The starting design was a 63-residue helical minibinder, modelled against a DUF4440 domain-containing protein from Rhodobacterales.

Target sequence: MKQVLASLLMLSLPQLSFAQGHTMTPDQQAALDLISGMTAAFQTGDIDTVMNSYENKAAVAFEPGAPTTTTEEQIALFTAWSASKPSFSYPNGHEVITVGDLSLHIAPWVMQAKTPDGELVEQSGLSVAVLRRQQDGSWRMVIDNPHGGRLLAE

Starting binder: MKELIKKILLRPYKDKSSVPFQMFKLILAHQYTKEEAEEEIKNEKNEDYKEILEIAYDKYLKK

The binder's first helix lay along a target helix, with Leu4 against the target's Ala76, Ile8 against its Glu73 and Leu77, and Arg11 forming a salt bridge to that same glutamate. From the binder's second helix, Met23 and Ile27 met target Trp81, while His30 sat between target Ser84 and the loop carrying Lys114, Thr115 and Pro116. Every structure and outcome here came from computation, with nothing measured at the bench.

Each trial altered the best design so far, the incumbent. What R11L+A29T did in the first, basically, was reduce predicted binding. Leucine could not keep the binder's salt bridge to target Glu73, and Thr29 leaned on target Thr115 where alanine had met Pro116. The pose also shifted. Losing the charge pair was a plausible cost, though neither replacement was tested alone.

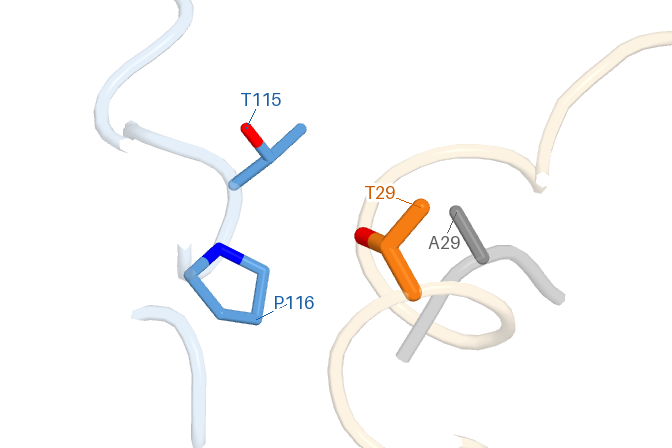
A29T beside target Thr115 and Pro116, with the old side chain gray, the new one orange and target residues blue. Only one of the repeated predictions is pictured each time, with dashes for its possible hydrogen bonds; the discussion ignores those that don't recur across predictions.

With S17G+F24M, the incumbent was roughly matched in predicted binding. Binder position 17 had no stable contact either way. Met24 kept phenylalanine's contact with target Glu63 and exchanged Leu77 for Phe62, suggesting that a flexible nonpolar chain could stand in for the ring. The starting design stayed.

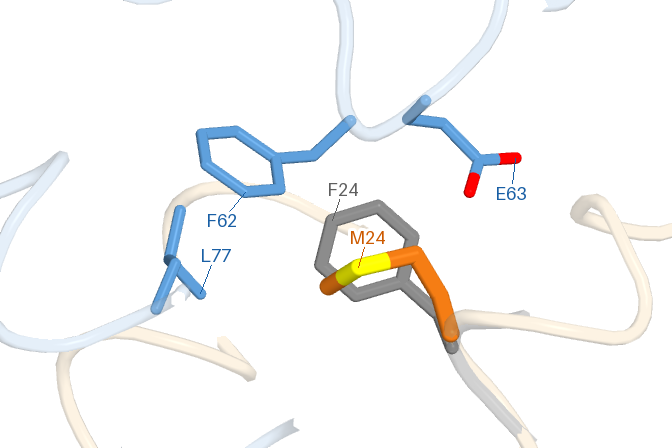
F24M with target Phe62, Glu63 and Leu77.

When F24I+A29E was introduced, predicted binding weakened sharply. The binder's Phe24 had rested on target Glu63 and Leu77, and its Ala29 on Pro116, but the variant could not be placed reliably. Isoleucine's branching or glutamate's charge may have fitted poorly.

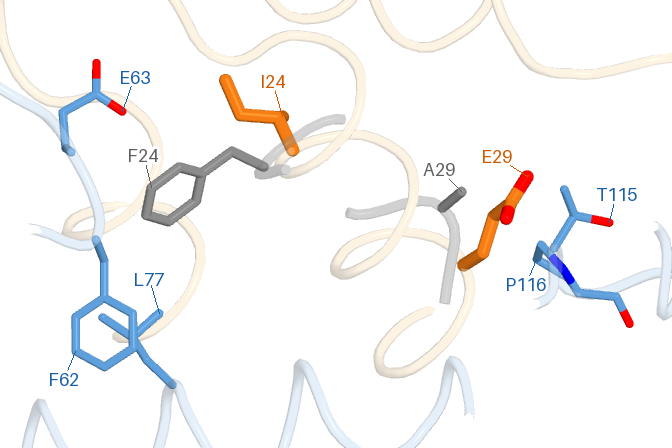
F24I+A29E laid onto the earlier pose, with target Phe62, Glu63, Leu77, Thr115 and Pro116.

What P12L+V19P did was boost predicted binding, and both replacements were carried forward. Neither position had held a stable contact, and now Leu12 only grazed target Ala66, and Pro19 target Glu63. Elsewhere, binder Ile5 settled onto target Ala76 and Ala80. Proline often suits the start of a helix and disrupts later turns, so the benefit may have come through the binder's shape.

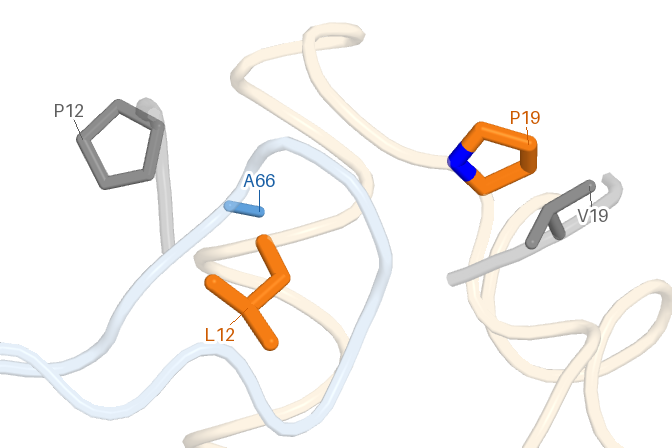
P12L+V19P near target Ala66, with the old binder laid onto the new pose.

L4I produced about an equal of the incumbent in modelled binding and was not kept. Both side chains lay against target Ala76, which seemed indifferent to where the chain branched.

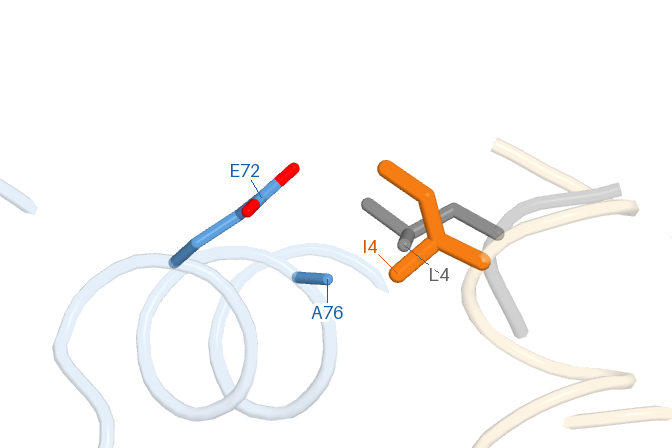
L4I with target Glu72 and Ala76.

With H30W+L61V in the binder, predicted binding stayed about the same, and the pair was set aside. Trp30 preserved histidine's packing around target Ser84 and Pro116, along with its hydrogen bond to the Lys114 backbone. Val61 picked up target Pro116, and the pose moved. Both histidine and tryptophan offer a ring NH, which may explain the tolerance.

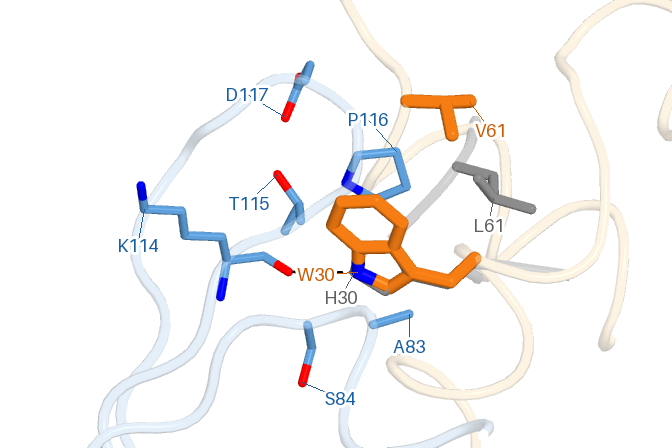
H30W+L61V with target Ala83, Ser84 and Lys114 through Asp117.

F21H basically left computed binding as it was, so the incumbent remained. Binder Phe21 had made a backbone hydrogen bond to target Glu63, whereas histidine only brushed that residue. A new contact between binder Met23 and target Phe62 may have compensated.

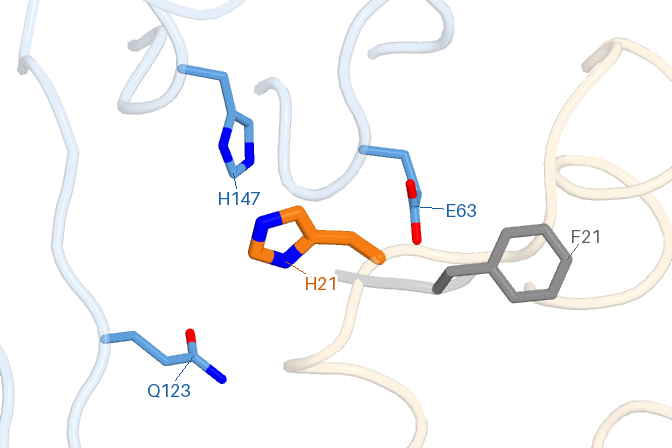
F21H with target Glu63, Gln123 and His147.

Against I27Y+H30A, the incumbent was by far the better predicted binder. The binder's Ile27 had nestled against target Ala80 and Trp81, and its His30 had linked the target's helix and loop. No dependable pose emerged for the variant. Tyrosine may have crowded the first site, and alanine lacked the ring and hydrogen bond used at the second, but the blame could not be divided.

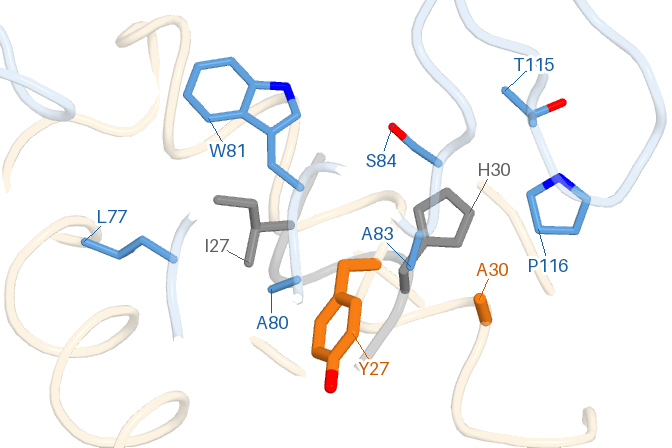
I27Y+H30A with target Leu77, Ala80, Trp81, Ala83, Ser84, Thr115 and Pro116.

When I8V was introduced, expected binding hardly changed. Valine still reached target Glu73 and Leu77, so isoleucine's extra carbon appeared dispensable. The incumbent kept Ile8.

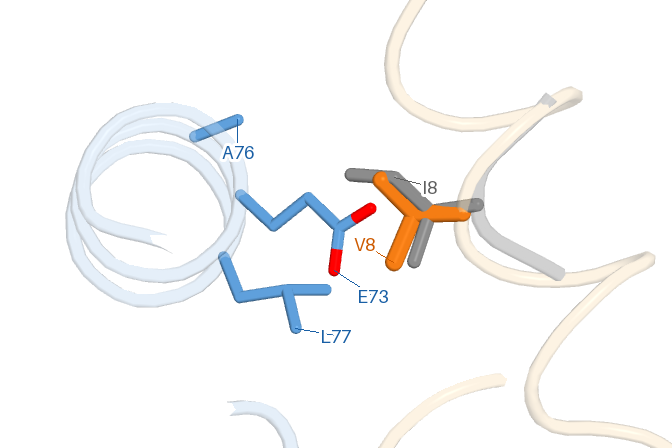
I8V with target Glu73, Ala76 and Leu77.

What M1F+L26F did was greatly reduce predicted binding. Binder Met1 had touched target Thr79, while binder Leu26 had fitted among target Ser84, Thr115 and Val121. A rigid ring may have been too bulky at either spot, though the variant's placement was too uncertain to tell.

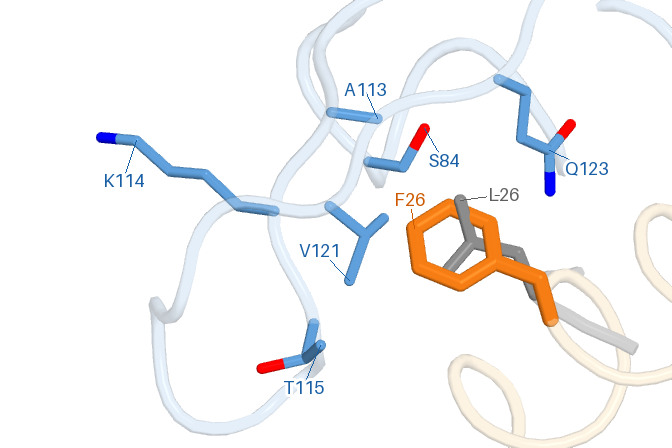
L26F with target Ser84, Ala113, Lys114, Thr115, Val121 and Gln123.

Once Y49F went ahead, the incumbent was outperformed in predicted binding, and the replacement was kept. Neither residue, on the binder's fourth helix, had a stable target contact. Elsewhere, binder Pro20 gained target Glu63 and His147, and binder Leu61 regained Pro116, while other contacts lapsed. Removing the hydroxyl may have adjusted the binder's own packing, but the contacts gave no direct explanation.

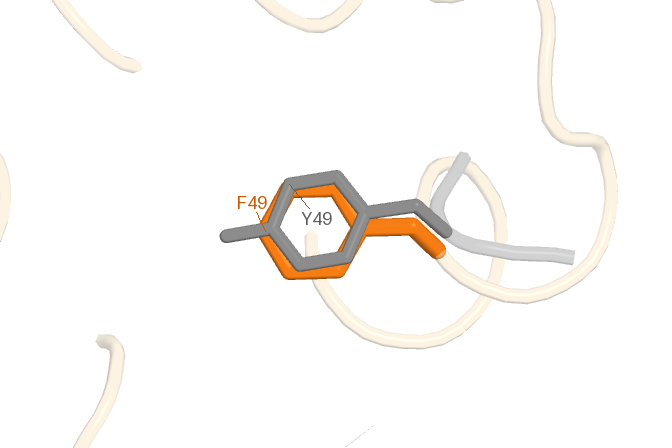
Y49F, with no target residue close enough to draw.

When P19V+F24H entered the binder, modelled binding weakened. Position 19 made only glancing contact before and after. His24 actually gained a hydrogen bond to target Glu63, where phenylalanine had skimmed Phe62 and Glu63. That bond may not have repaid the cost of taking polar groups out of water, or losing the proline may have mattered more.

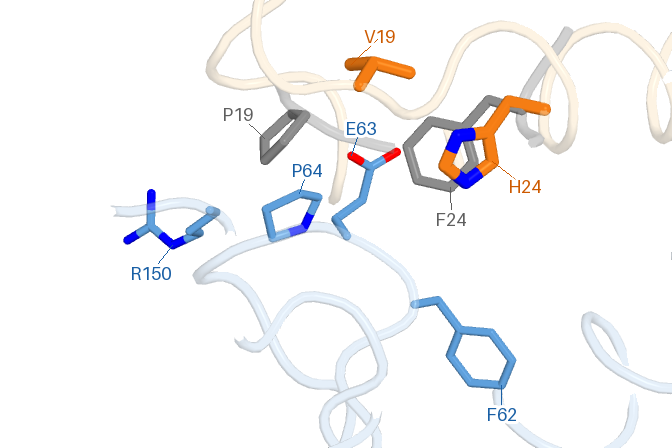
P19V+F24H with target Phe62, Glu63, Pro64 and Arg150.

The effect of I5K was a steep fall in predicted binding. Binder Ile5 had covered target Ala76 and Ala80, and with lysine there was no trustworthy pose. Those alanines offered nothing to balance a charge, although lysine could also have disturbed the binder's own fold.

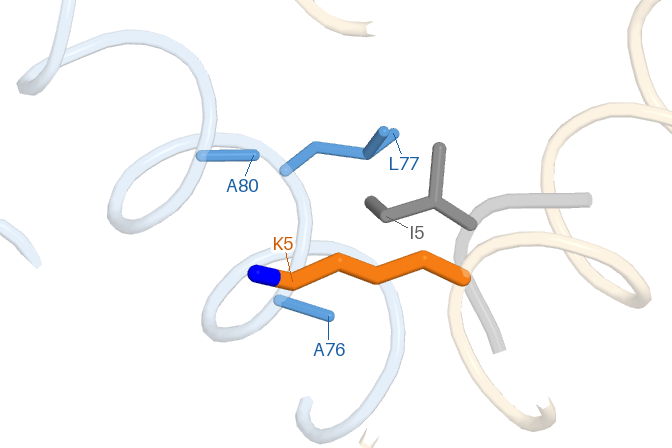
I5K with target Ala76, Leu77 and Ala80.

After I27T, the incumbent remained the better predicted binder. Threonine touched target Ala80 and Trp81 just as isoleucine had. Being smaller and carrying a hydroxyl, it probably covered this greasy patch less well.

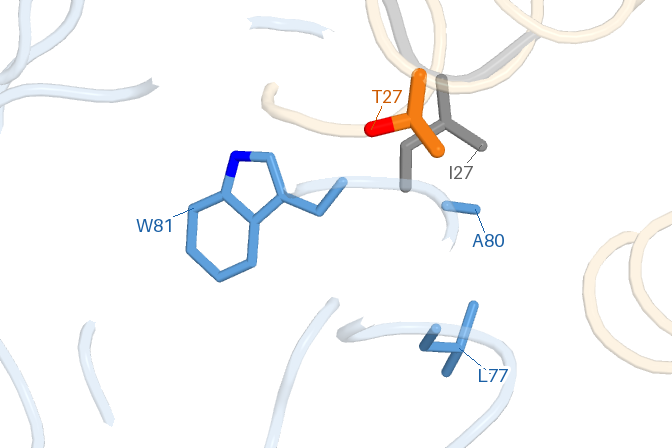
I27T with target Leu77, Ala80 and Trp81.

When A56M was introduced, predicted binding improved, giving a new incumbent. This position on the binder's fourth helix had no lasting target contact in either form. Contacts changed at the binder's other end, where Met1 gained target Ala80, Leu4 moved from target Ala76 to Glu73 and Leu77, and Ile5 left both alanines. The larger side chain may have acted indirectly, by changing how the binder's helices fitted together.

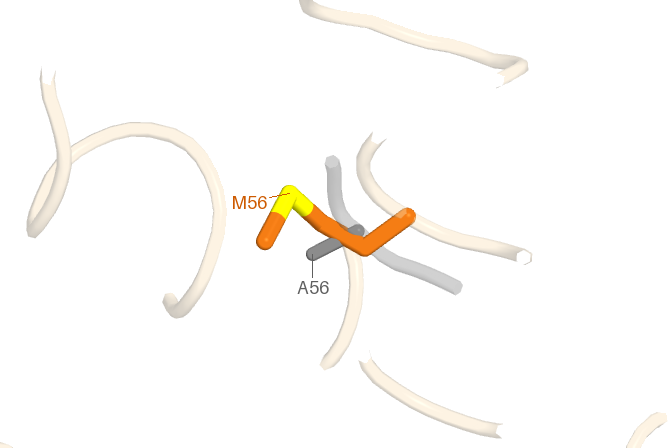
A56M, with no target residue near enough to appear.

What Q22K+H30L did, basically, was lower computed binding. Binder Gln22 had made a backbone hydrogen bond to target Gln123, which lysine scarcely reached. Leu30 still met target Ala83, Ser84 and Pro116, but lost Thr115 and the hydrogen bond to the Lys114 backbone. Together with the tolerated tryptophan, this suggested a role for a hydrogen-bonding ring, without isolating it.

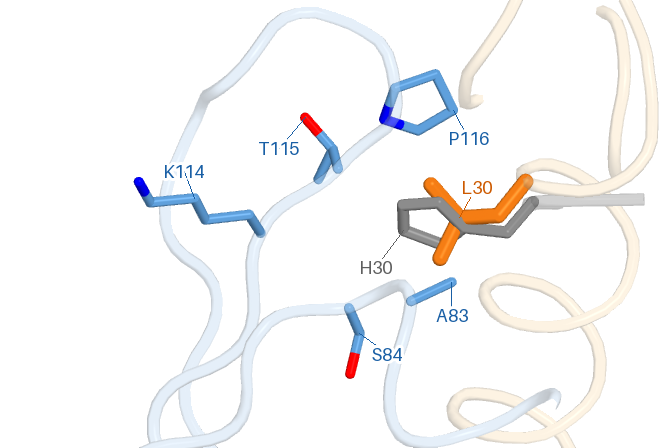
H30L with target Ala83, Ser84, Lys114, Thr115 and Pro116.

I8D left the incumbent far ahead in predicted binding. By then, binder Ile8 lay against target Glu63 and Leu77. Aspartate gave up the leucine contact and put a negative charge beside the glutamate, so repulsion probably compounded the loss of nonpolar packing.

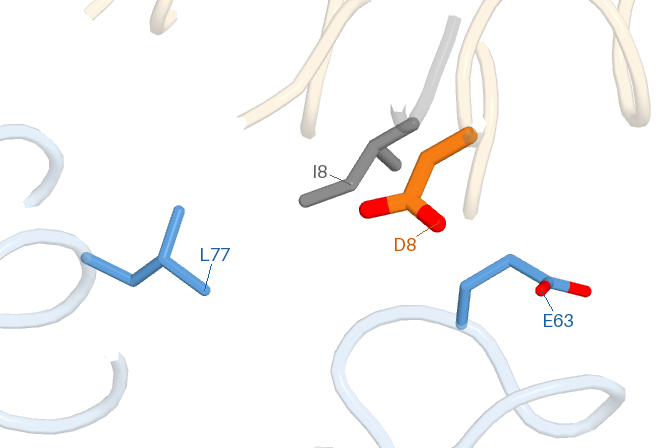
I8D with target Glu63 and Leu77.

With L4F+I27M introduced, modelled binding strengthened, and both replacements were adopted. Phe4 retained target Glu73 and Leu77 while spreading onto Glu72 and Ala76. Met27 retained target Ala80 and Trp81 and extended to Leu77. Fuller coverage of the target helix was a likely reason, though either replacement could have supplied the gain.

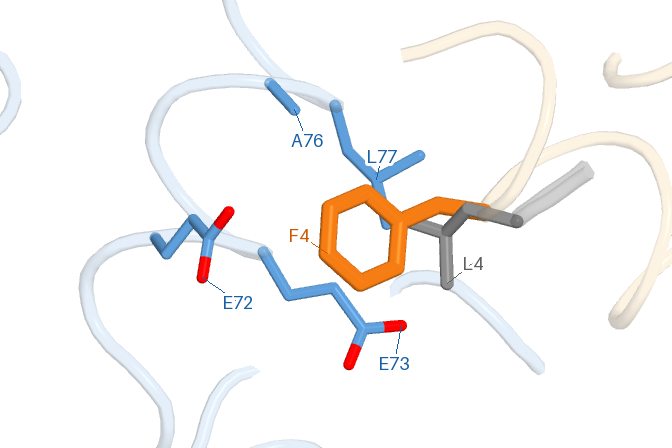
L4F with target Glu72, Glu73, Ala76 and Leu77.

What R11Y+P19L did was cut predicted binding severely. Binder Arg11, by now paired with target Glu63, gave way to a tyrosine that touched it without a salt bridge. Leu19 lay against target Trp109, Gln123 and His147 but lost proline's backbone hydrogen bond to Gln123, and binder Phe4 slipped off target Glu72 and Ala76. The added packing apparently could not offset those losses.

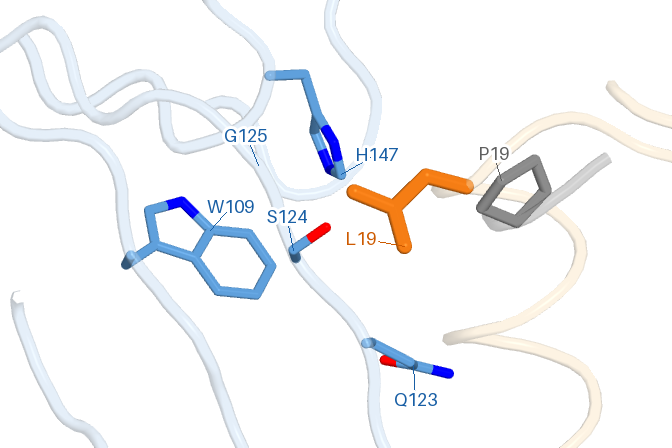
P19L with target Trp109, Gln123, Ser124, Gly125 and His147.

The best design overall carried L4F+P12L+V19P+I27M+Y49F+A56M. It was predicted to bind far better than the start, with a confidently modelled interface.

Final binder: MKEFIKKILLRLYKDKSSPPFQMFKLMLAHQYTKEEAEEEIKNEKNEDFKEILEIMYDKYLKK

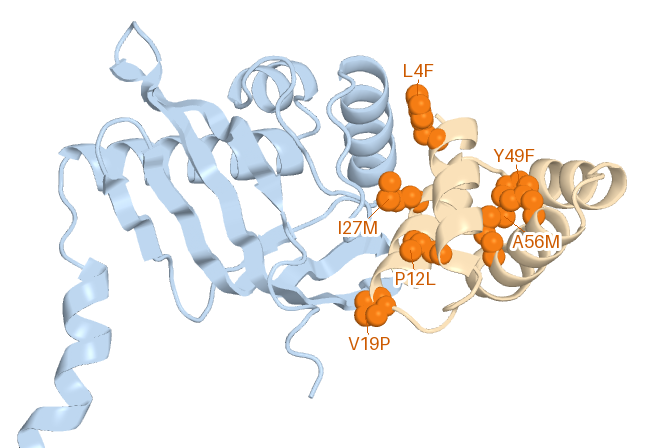
The whole final complex, with the target pale blue, the binder pale orange and side chains that differ from the start as orange spheres.

The predictions favored a binder that covered the target's Ala76, Leu77, Ala80 and Trp81 with nonpolar side chains. Binder Phe4 and Met27 did this as a pair, supported by Met1, Met23 and Ile8, where valine also served. Toward the target's Ser84 and its Lys114 to Pro116 loop, the favored designs kept Leu26, a small Ala29 and a hydrogen-bonding ring at position 30. They also kept Arg11 opposite target Glu63, Pro19 with its backbone bonded to target Gln123, and a nonpolar residue at position 24 near target Phe62. Away from the interface, binder Phe49 and Met56 each improved predicted binding.

The clearest things to avoid in the binder were lysine at position 5, an acid at position 8 and a small polar residue at position 27. Paired replacements also cautioned, less decisively, against bulky rings at positions 26 and 27, and against giving up Arg11, Pro19 or the hydrogen bond at position 30.